The target was cytochrome C from Nonlabens.

Target sequence: MKNTLLLIVIIASSSYASSQNLHLYGGADYTEYLGCMDCSRFDSKSIWNAFGDYGSSFSKTSIWNDLNNYGDPNNPLSPWNSVSNKAPKIIDDVGKFQGYLTANPSEKERSNSRLATELTKNYKKIPGDLGKWYKKLVVDYSKM

Starting binder sequence: DKTWKEIIEEQLSMAKDLVLRVAKEARAAGLSKKTVQKLLQKIEDTFVREMNYILEFFGPLLTEEEKKLIHKNIEKIKEFVKEVKAQ

Predicted complex (target, then binder):
């Protein structure tokens, strides 16, 4: 009984990890990979890996680099631009479109997921402490 | 699945690569030595903060060897940043 419950929890957590991760694709033709929104922060593809190509504030492919195409809120390719129709697409592991990551409230296909909403709400603060925000937005919510 | 040792070592390797890339790019862009040093210090401070989060949130899951590795790698990044700053 106890071992069966533990196995069910572990199996459900593994299967339930709905290991369907959410990936960002940007650029004018949506071919630039911009990282994984909900991967482990230690994953090299993660937007939460402070030293990776997609999480470092110094990287050209990081949504946190406010000096580059994908992190500058004045750049139409940035998710943080409030008027652009060229914000990144969110695509799951099986290639299904899940909406745009965009601060533009007029985008009809704007993702309304809690994670996407919180990213666009807090994008100025998040790169100052990726660990805190990862815990709040990815870890703590997955435990609920 | 990666072990904690693999995660800790990979984070150091990635941080060191970032230090080198930022130093190279900032110097090529003509930024002052002081500005380059500030950018590299930010990477070091971030690494220390990230390692402390591992200790705080995952400490009960870490062996004493893994905890010691975190502290050793904090010292390694500090030494490495000091060396790159001096270039």
């Amino acid at each position: 009984m106890k071992n069966t419950l533990l196995l069910i929890v572990i199996i459900a957590s593994s299967s339930y990890a709905s290991s369907q991760n959410l990936h960002l694709y940007g650029g004018a033709d949506y071919t630039e990979y911009l990282g994984c929104m909900d991967c482990s922060r230690f994953d090299s593809k993660s937007i939460w890996n402070a030293f990776g190509d997609y999480g470092s504030s110094f990287s050209k492919t990081s949504i946190w680099n406010d000096l580059n195409n994908y992190g500058d809120p004045n750049n139409p390719l940035s998710p943080w631009n409030s008027v652009s129709n060229k914000a990144p697409k969110i695509i799951d592991d099986v290639g299904k479109f899940q909406g745009y990551l965009t601060a533009n409230p007029s985008e009809k296909e704007r993702s309304n997921s809690r994670l996407a909403t919180e990213l666009t709400k807090n994008y100025k603060k998040i790169p100052g402490d990726l660990g805190k925000w990862y815990k709040k937005l990815v870890v703590d919510y997955s435990k609920m | 699945d990666k072990t904690w040792k693999e995660i800790i070592e990979e984070q150091l390797s990635m941080a060191k690569d970032l230090v080198l890339r930022v130093a190279k790019e900032a110097r090529a862009a003509g930024l002052s030595k002081k500005t380059v040093q500030k950018l590299l210090q930010k990477i070091e401070d971030t690494f220390v903060r990230e390692m402390n989060y591992i200790l705080e949130f995952f400490g009960p899951l870490l062996t004493e060897e893994e905890k010691k590795l975190i502290h050793k790698n904090i010292e390694k990044i500090k030494e490495f940043v000091k060396e790159v700053k001096a270039q």

All structures and outcomes described here came from computed predictions, and none was measured.

## Trial 1: Leu12→Phe

The binder swap Leu12→Phe was predicted to stabilize the complex, and this design became the running best. Neither side chain at this first-helix position made steady contact with the target. Elsewhere, binder Tyr53 gained packing against target Phe42. The larger ring may have altered how the helices sat together, but the contacts offered no direct explanation.

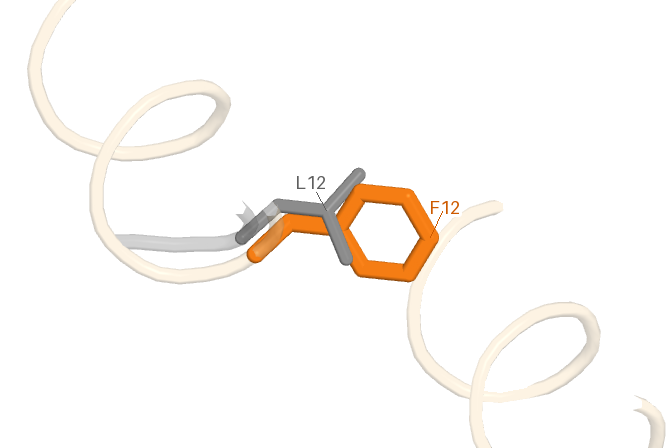
Leu12→Phe, with the old side chain in gray and the new one in orange; target residues, blue in these close-ups, are too distant to appear. Only one of the repeated predictions is pictured each time, with dashes for its possible hydrogen bonds; some don't hold up in repeat predictions, and the text doesn't count them.

## Trial 2: Ala15→Gly

With Ala15→Gly in the first helix, the design was expected to be a weaker binder, and the swap was dropped. The alanine methyl group had rested against target Phe51, which glycine only grazed. Binder Leu18 picked up contact with target Ser56, but this probably could not offset the lost hydrophobic packing and glycine's poor helix propensity.

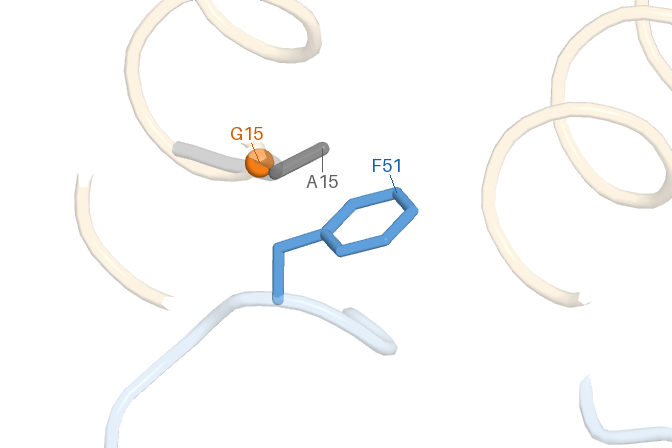
Ala15→Gly beside target Phe51.

## Trial 3: Lys2→Val

Lys2→Val ranked lower and was not kept. In the binder's N-terminal loop, lysine had only brushed target Phe42, and valine made no lasting contact. Binder Leu18 gained target Ser56, while binder Arg49 and Tyr53 lost their packing on target Asp129 and Phe42, respectively. These distant changes suggested an indirect effect, though its cause was unclear.

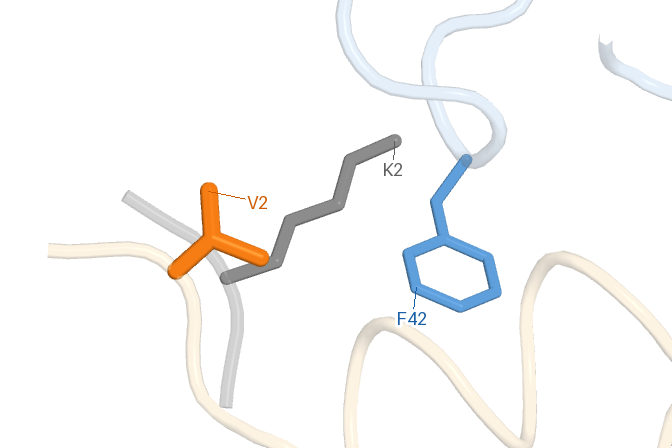
Lys2→Val with target Phe42.

## Trial 4: Glu50→Trp

Predicted affinity was far lower after Glu50→Trp, so the running best stood. On the binder's second helix, glutamate had formed a salt bridge with target Arg41 and packed against Ala50 and Phe51. Tryptophan spread across target Arg41, Phe42, Asn49, Ala50 and Phe51, but could not supply the negative charge. Binder Arg49 and Tyr53 also lost packing on target Asp129 and Gly131. Broader contact apparently did not make up for the missing charge pair and the disturbance to neighboring residues.

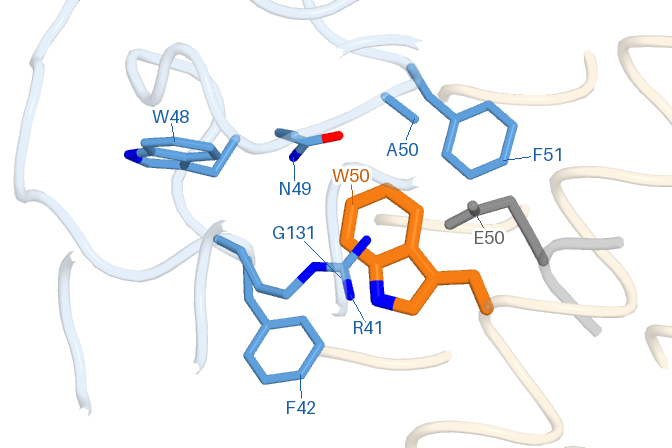
Glu50→Trp among target residues including Arg41, Phe42, Asn49, Ala50 and Phe51.

## Trial 5: Met14→Val and Ala15→Leu

Together, Met14→Val and Ala15→Leu were predicted to destabilize the complex greatly, and both were discarded. These adjacent first-helix positions packed against target Phe51 before and after the swaps, although binder Tyr53 lost contact with target Phe42. Leucine may have crowded a space suited to alanine, or the short, branched valine may have fitted less well than flexible methionine. The trial did not separate these possibilities.

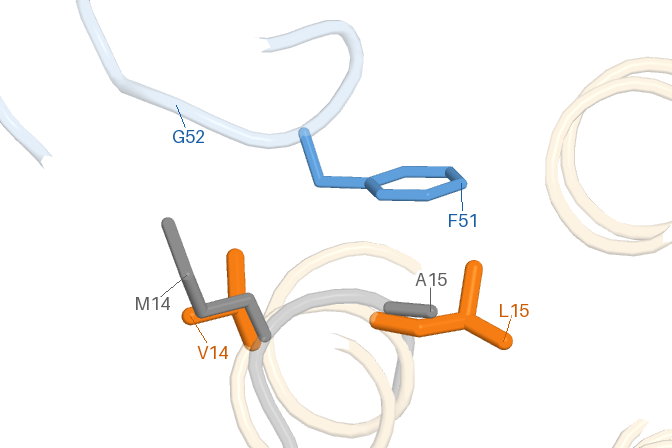
Met14→Val and Ala15→Leu near target Phe51 and Gly52, with the old binder laid onto the new pose.

## Trial 6: Leu18→Arg and Lys42→Phe

The pair Leu18→Arg and Lys42→Phe was expected to reduce affinity and was set aside. Binder Leu18 had packed against target Phe51 and Phe58. Arginine instead formed a salt bridge with target Asp53 and hydrogen bonds to Ser56 and the backbone of Phe51 and Gly52. On the second helix, the new phenylalanine packed on target Phe58, which lysine had scarcely reached.

Binder Glu50 also ended up near the like-charged target Asp129. That repulsion, or the cost of placing a charge beside aromatic rings, may have outweighed the new contacts, but neither swap was tested alone.

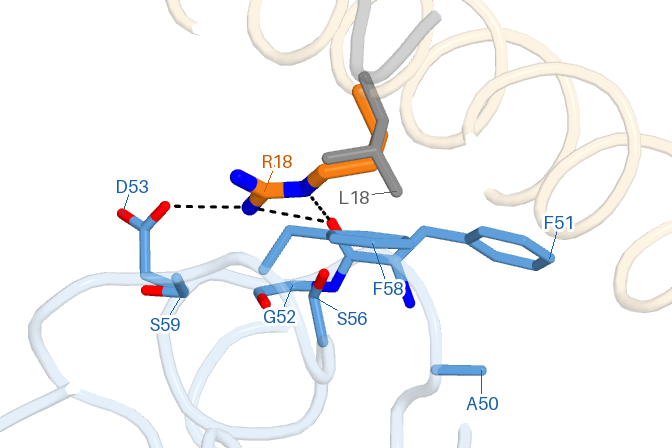
Leu18→Arg with target residues including Phe51, Gly52, Asp53, Ser56 and Phe58.

## Trial 7: Gln11→Glu and Ala15→Glu

The design carrying Gln11→Glu and Ala15→Glu ranked far lower and was abandoned. Binder Gln11 had packed on target Phe42 and hydrogen-bonded to Asn49, while binder Ala15 had lain against target Phe51. The new complex could not be modelled reliably, so its contacts were unknown. Burying carboxylates against an aromatic surface is generally costly, which offered a plausible reason for the result.

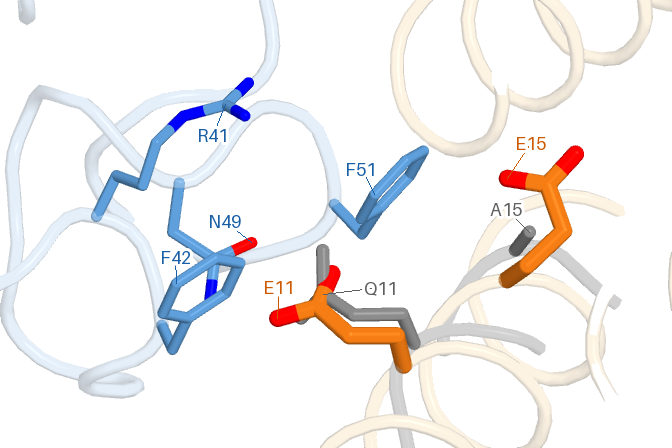
Gln11→Glu and Ala15→Glu with target Arg41, Phe42, Asn49 and Phe51.

## Trial 8: Tyr53→Gln and Phe57→Trp

Combining Tyr53→Gln and Phe57→Trp gave a design expected to be a stronger binder, and it became the running best, with Phe12 retained. On the second helix, tyrosine had packed against target Arg41, Phe42 and Gly131, whereas glutamine hydrogen-bonded to Arg41 and Asp129. An amide can both accept and donate hydrogen bonds, which suits such oppositely charged partners.

One turn along, tryptophan kept phenylalanine's contact with target Lys135 and extended to Gly131, covering a spot that tyrosine had vacated. Binder Met14, Leu18 and Ile43 gained packing, while binder Arg49 and Glu50 lost some. The swaps looked complementary, but neither could be credited alone.

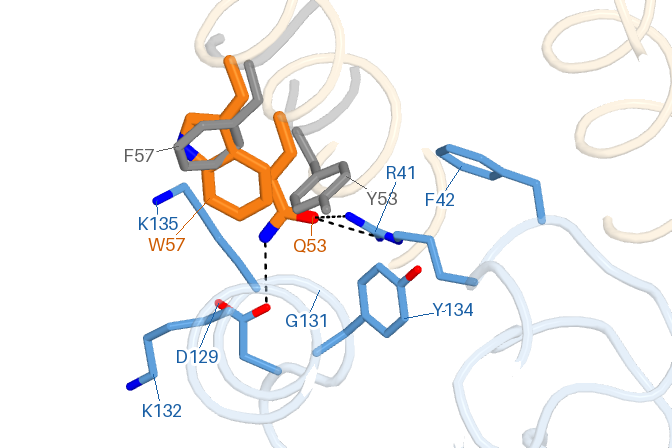
Tyr53→Gln and Phe57→Trp with target residues including Arg41, Asp129, Gly131 and Lys135.

## Trial 9: Arg49→Pro and Gln53→Asn

Arg49→Pro with Gln53→Asn was expected to reduce affinity sharply, and neither swap was carried forward. Binder Arg49 had lightly touched target Gly128 and Asp129, and proline had no steady partner. Asparagine, one methylene shorter than glutamine, lost the hydrogen bonds to target Arg41 and Asp129 and only skimmed Arg41. The shorter reach could have been responsible, as could proline's tendency to disrupt a helix.

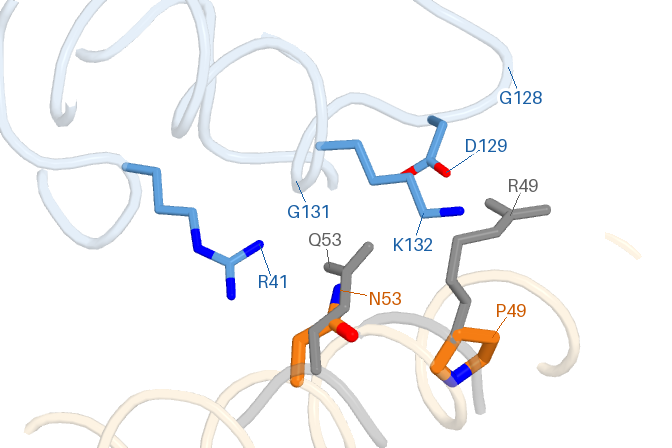
Arg49→Pro and Gln53→Asn with target residues including Arg41, Gly128 and Asp129.

## Trial 10: Thr46→Ile and Phe47→Trp

Predicted affinity was about the same with Thr46→Ile and Phe47→Trp, and the running best was retained. Both second-helix positions continued to pack against target Phe51. Binder Arg49 gained contact with target Asp129, while binder Ile43 and Glu50 lost contact with target Phe51 and Phe42, respectively. This side of Phe51 seemed to accommodate larger hydrophobic groups without any net benefit.

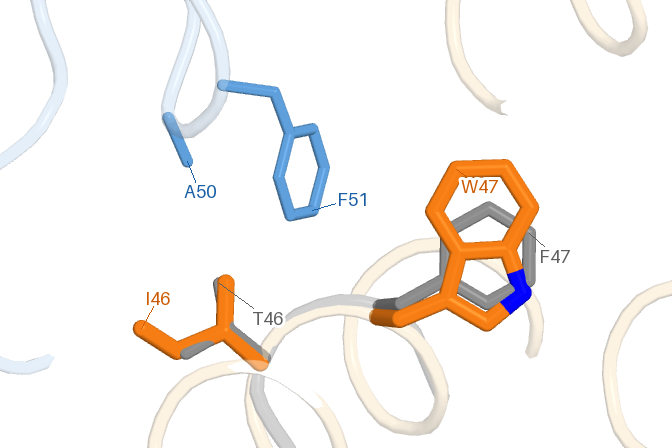
Thr46→Ile and Phe47→Trp beside target Ala50 and Phe51.

## Trial 11: Arg21→Val and Glu50→Tyr

The swaps Arg21→Val and Glu50→Tyr produced what was expected to be a much weaker binder, and they were rejected. Valine on the first helix lost arginine's salt bridge to target Asp53 and found no other partner. Tyrosine packed on target Arg41, Phe42, Ala50 and Phe51 and hydrogen-bonded to the backbone of Trp48 and Ala50, but gave up the salt bridge to Arg41. As in trial 4, an aromatic ring appeared to be a poor substitute for binder Glu50, although losing Arg21 may also have contributed.

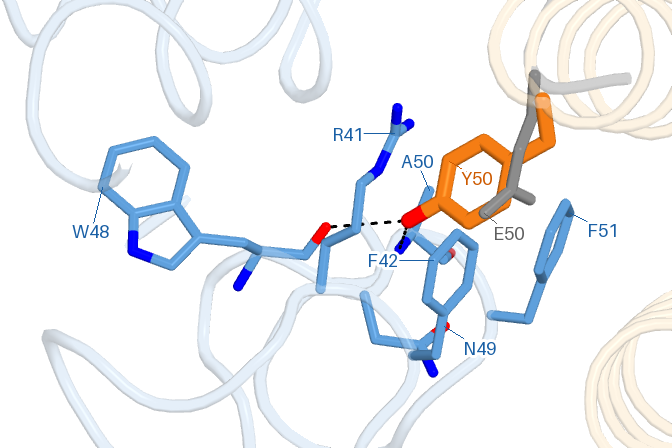
Glu50→Tyr among target residues including Arg41, Phe42, Trp48, Ala50 and Phe51.

## Trial 12: Ile43→Gln

Ile43→Gln ranked about level with the running best and was not adopted. On the second helix, isoleucine had packed against target Phe51 and Phe58, while glutamine held no steady contact. Binder Leu39 also lost target Phe58, but binder Glu25 gained it, and binder Glu50 shifted its packing from target Phe42 to Ala50 and Phe51. These rearrangements may have compensated for the lost hydrophobic contact.

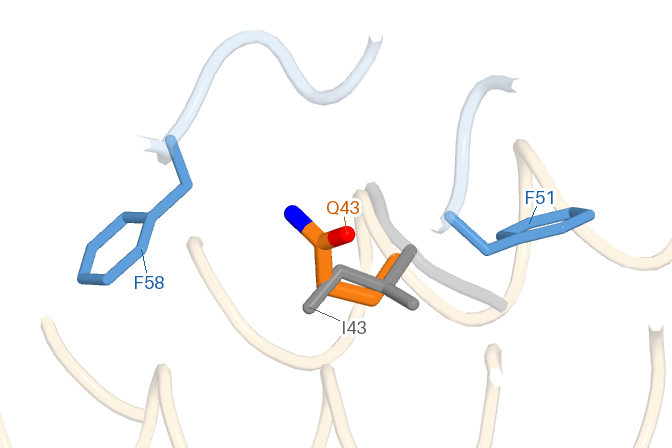
Ile43→Gln with target Phe51 and Phe58.

## Trial 13: Val36→Leu

Val36→Leu was predicted to leave the stability of the complex essentially unchanged, so valine stayed. Neither residue at this second-helix position engaged the target, and the only difference elsewhere was that binder Arg49 packed on target Asp129. The result was consistent with a conservative swap away from the interface.

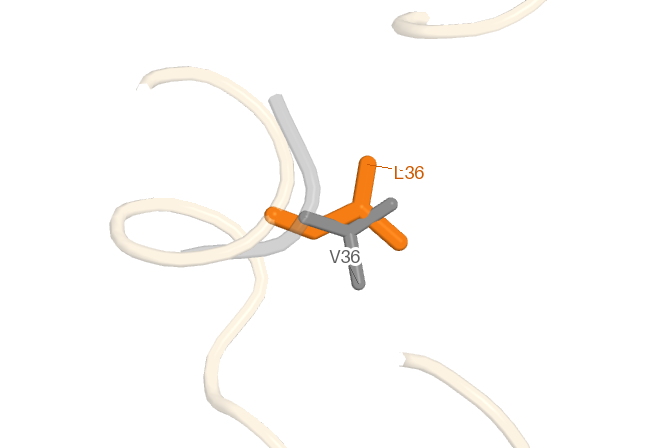
Val36→Leu, with no target residue near enough to be drawn.

## Trial 14: Gln11→Arg and Ile54→Val

Gln11→Arg and Ile54→Val together were predicted to destabilize the complex severely and were not retained. Arginine preserved glutamine's packing on target Phe42 and hydrogen bond to Asn49, and also reached Phe51. The smaller valine on the second helix lost isoleucine's contact with target Phe42. Binder Met14 lost target Ser44, and binder Leu18 lost target Phe51 and Ser56. The bulky cation may have displaced the first helix, or valine may have left a gap beside Phe42.

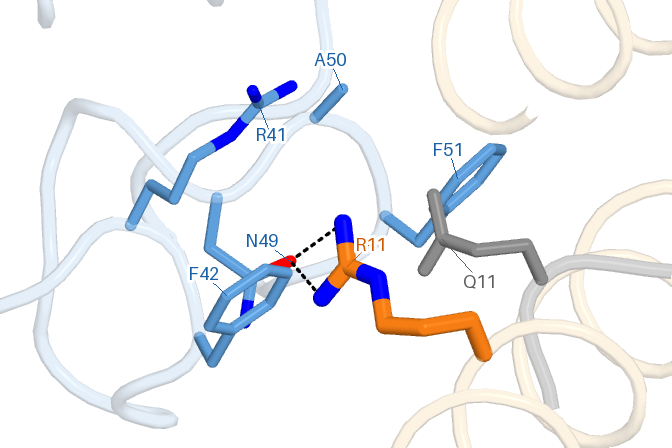
Gln11→Arg with target residues including Arg41, Phe42, Asn49 and Phe51.

## Trial 15: Gln11→Leu

With Gln11→Leu, predicted affinity hardly moved, and the running best kept its glutamine. Leucine still packed on target Phe42 but could not hydrogen-bond to Asn49. That bond therefore seemed dispensable when an uncharged side chain maintained the packing. The charged replacements at this binder position had accompanied large predicted losses, though each came with a second swap.

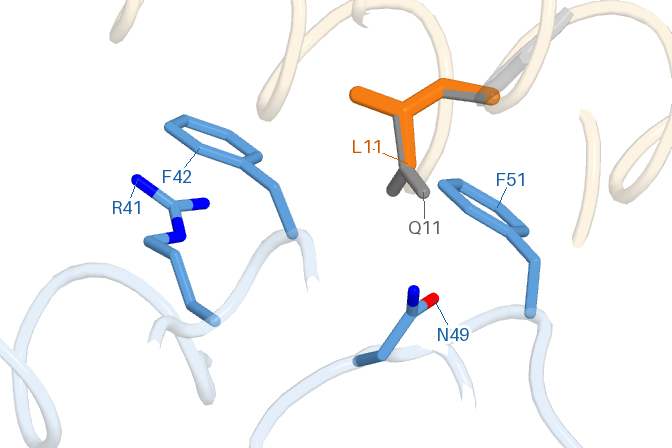
Gln11→Leu with target residues including Phe42 and Asn49.

## Trial 16: Arg49→Met

Arg49→Met ranked much the same as the running best and was left out. Arginine had made only glancing contact with target Gly128 and Asp129, and methionine packed against Asp129. A positive charge at this second-helix position thus appeared unnecessary. The large drop in trial 9 more likely arose from proline, the shortened side chain at binder position 53, or both.

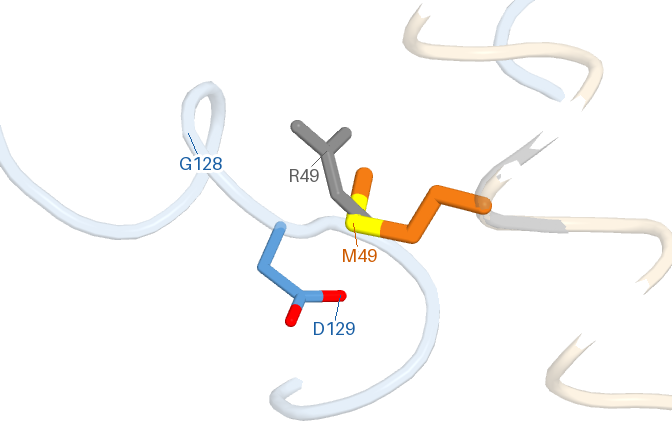
Arg49→Met beside target Gly128 and Asp129.

## The final design

The best design overall came from trial 8 and carried Leu12→Phe, Tyr53→Gln and Phe57→Trp. It ranked far higher than the starting binder, and its interface was predicted with confidence.

Final binder sequence: DKTWKEIIEEQFSMAKDLVLRVAKEARAAGLSKKTVQKLLQKIEDTFVREMNQILEWFGPLLTEEEKKLIHKNIEKIKEFVKEVKAQ

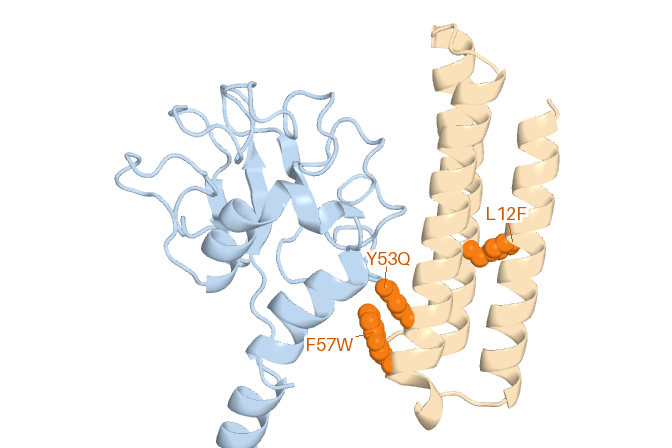
The whole final complex, with the target in pale blue, the binder in pale orange and the side chains that differ from the start as orange spheres.

## What the predictions favored

The predictions favored largely hydrophobic coverage of three phenylalanines in the target's loops. Binder Trp4, Ile7, Gln11 and Ile54 covered target Phe42. Binder Met14, Ala15, Leu18, Ile43, Thr46 and Phe47 surrounded target Phe51, and binder Leu18, Val22, Leu39 and Ile43 met target Phe58. Alanine was the preferred residue among those tried at binder position 15, while position 11 accepted glutamine or leucine.

Around this core, the favored design matched the target's charges: binder Glu50 paired with target Arg41, binder Arg21 paired with target Asp53, and binder Gln53 was long enough to link target Arg41 and Asp129. Alongside Gln53, a broad tryptophan ring at binder position 57 lay against target Gly131 and Lys135. Away from the interface, phenylalanine was favored over leucine at binder position 12, and the swaps tried at positions 36, 43, 46, 47 and 49, proline aside, made little difference.

The predictions argued against glycine at binder position 15, valine at position 2 and aromatic residues in place of Glu50. With less certainty, because the swaps were paired, they also disfavored new charges at positions 11, 15 and 18, extra bulk at 15, proline at 49, and shorter side chains at 14, 21, 53 and 54. Additional contacts alone did not raise predicted affinity when they came at the expense of a salt bridge or established hydrophobic packing.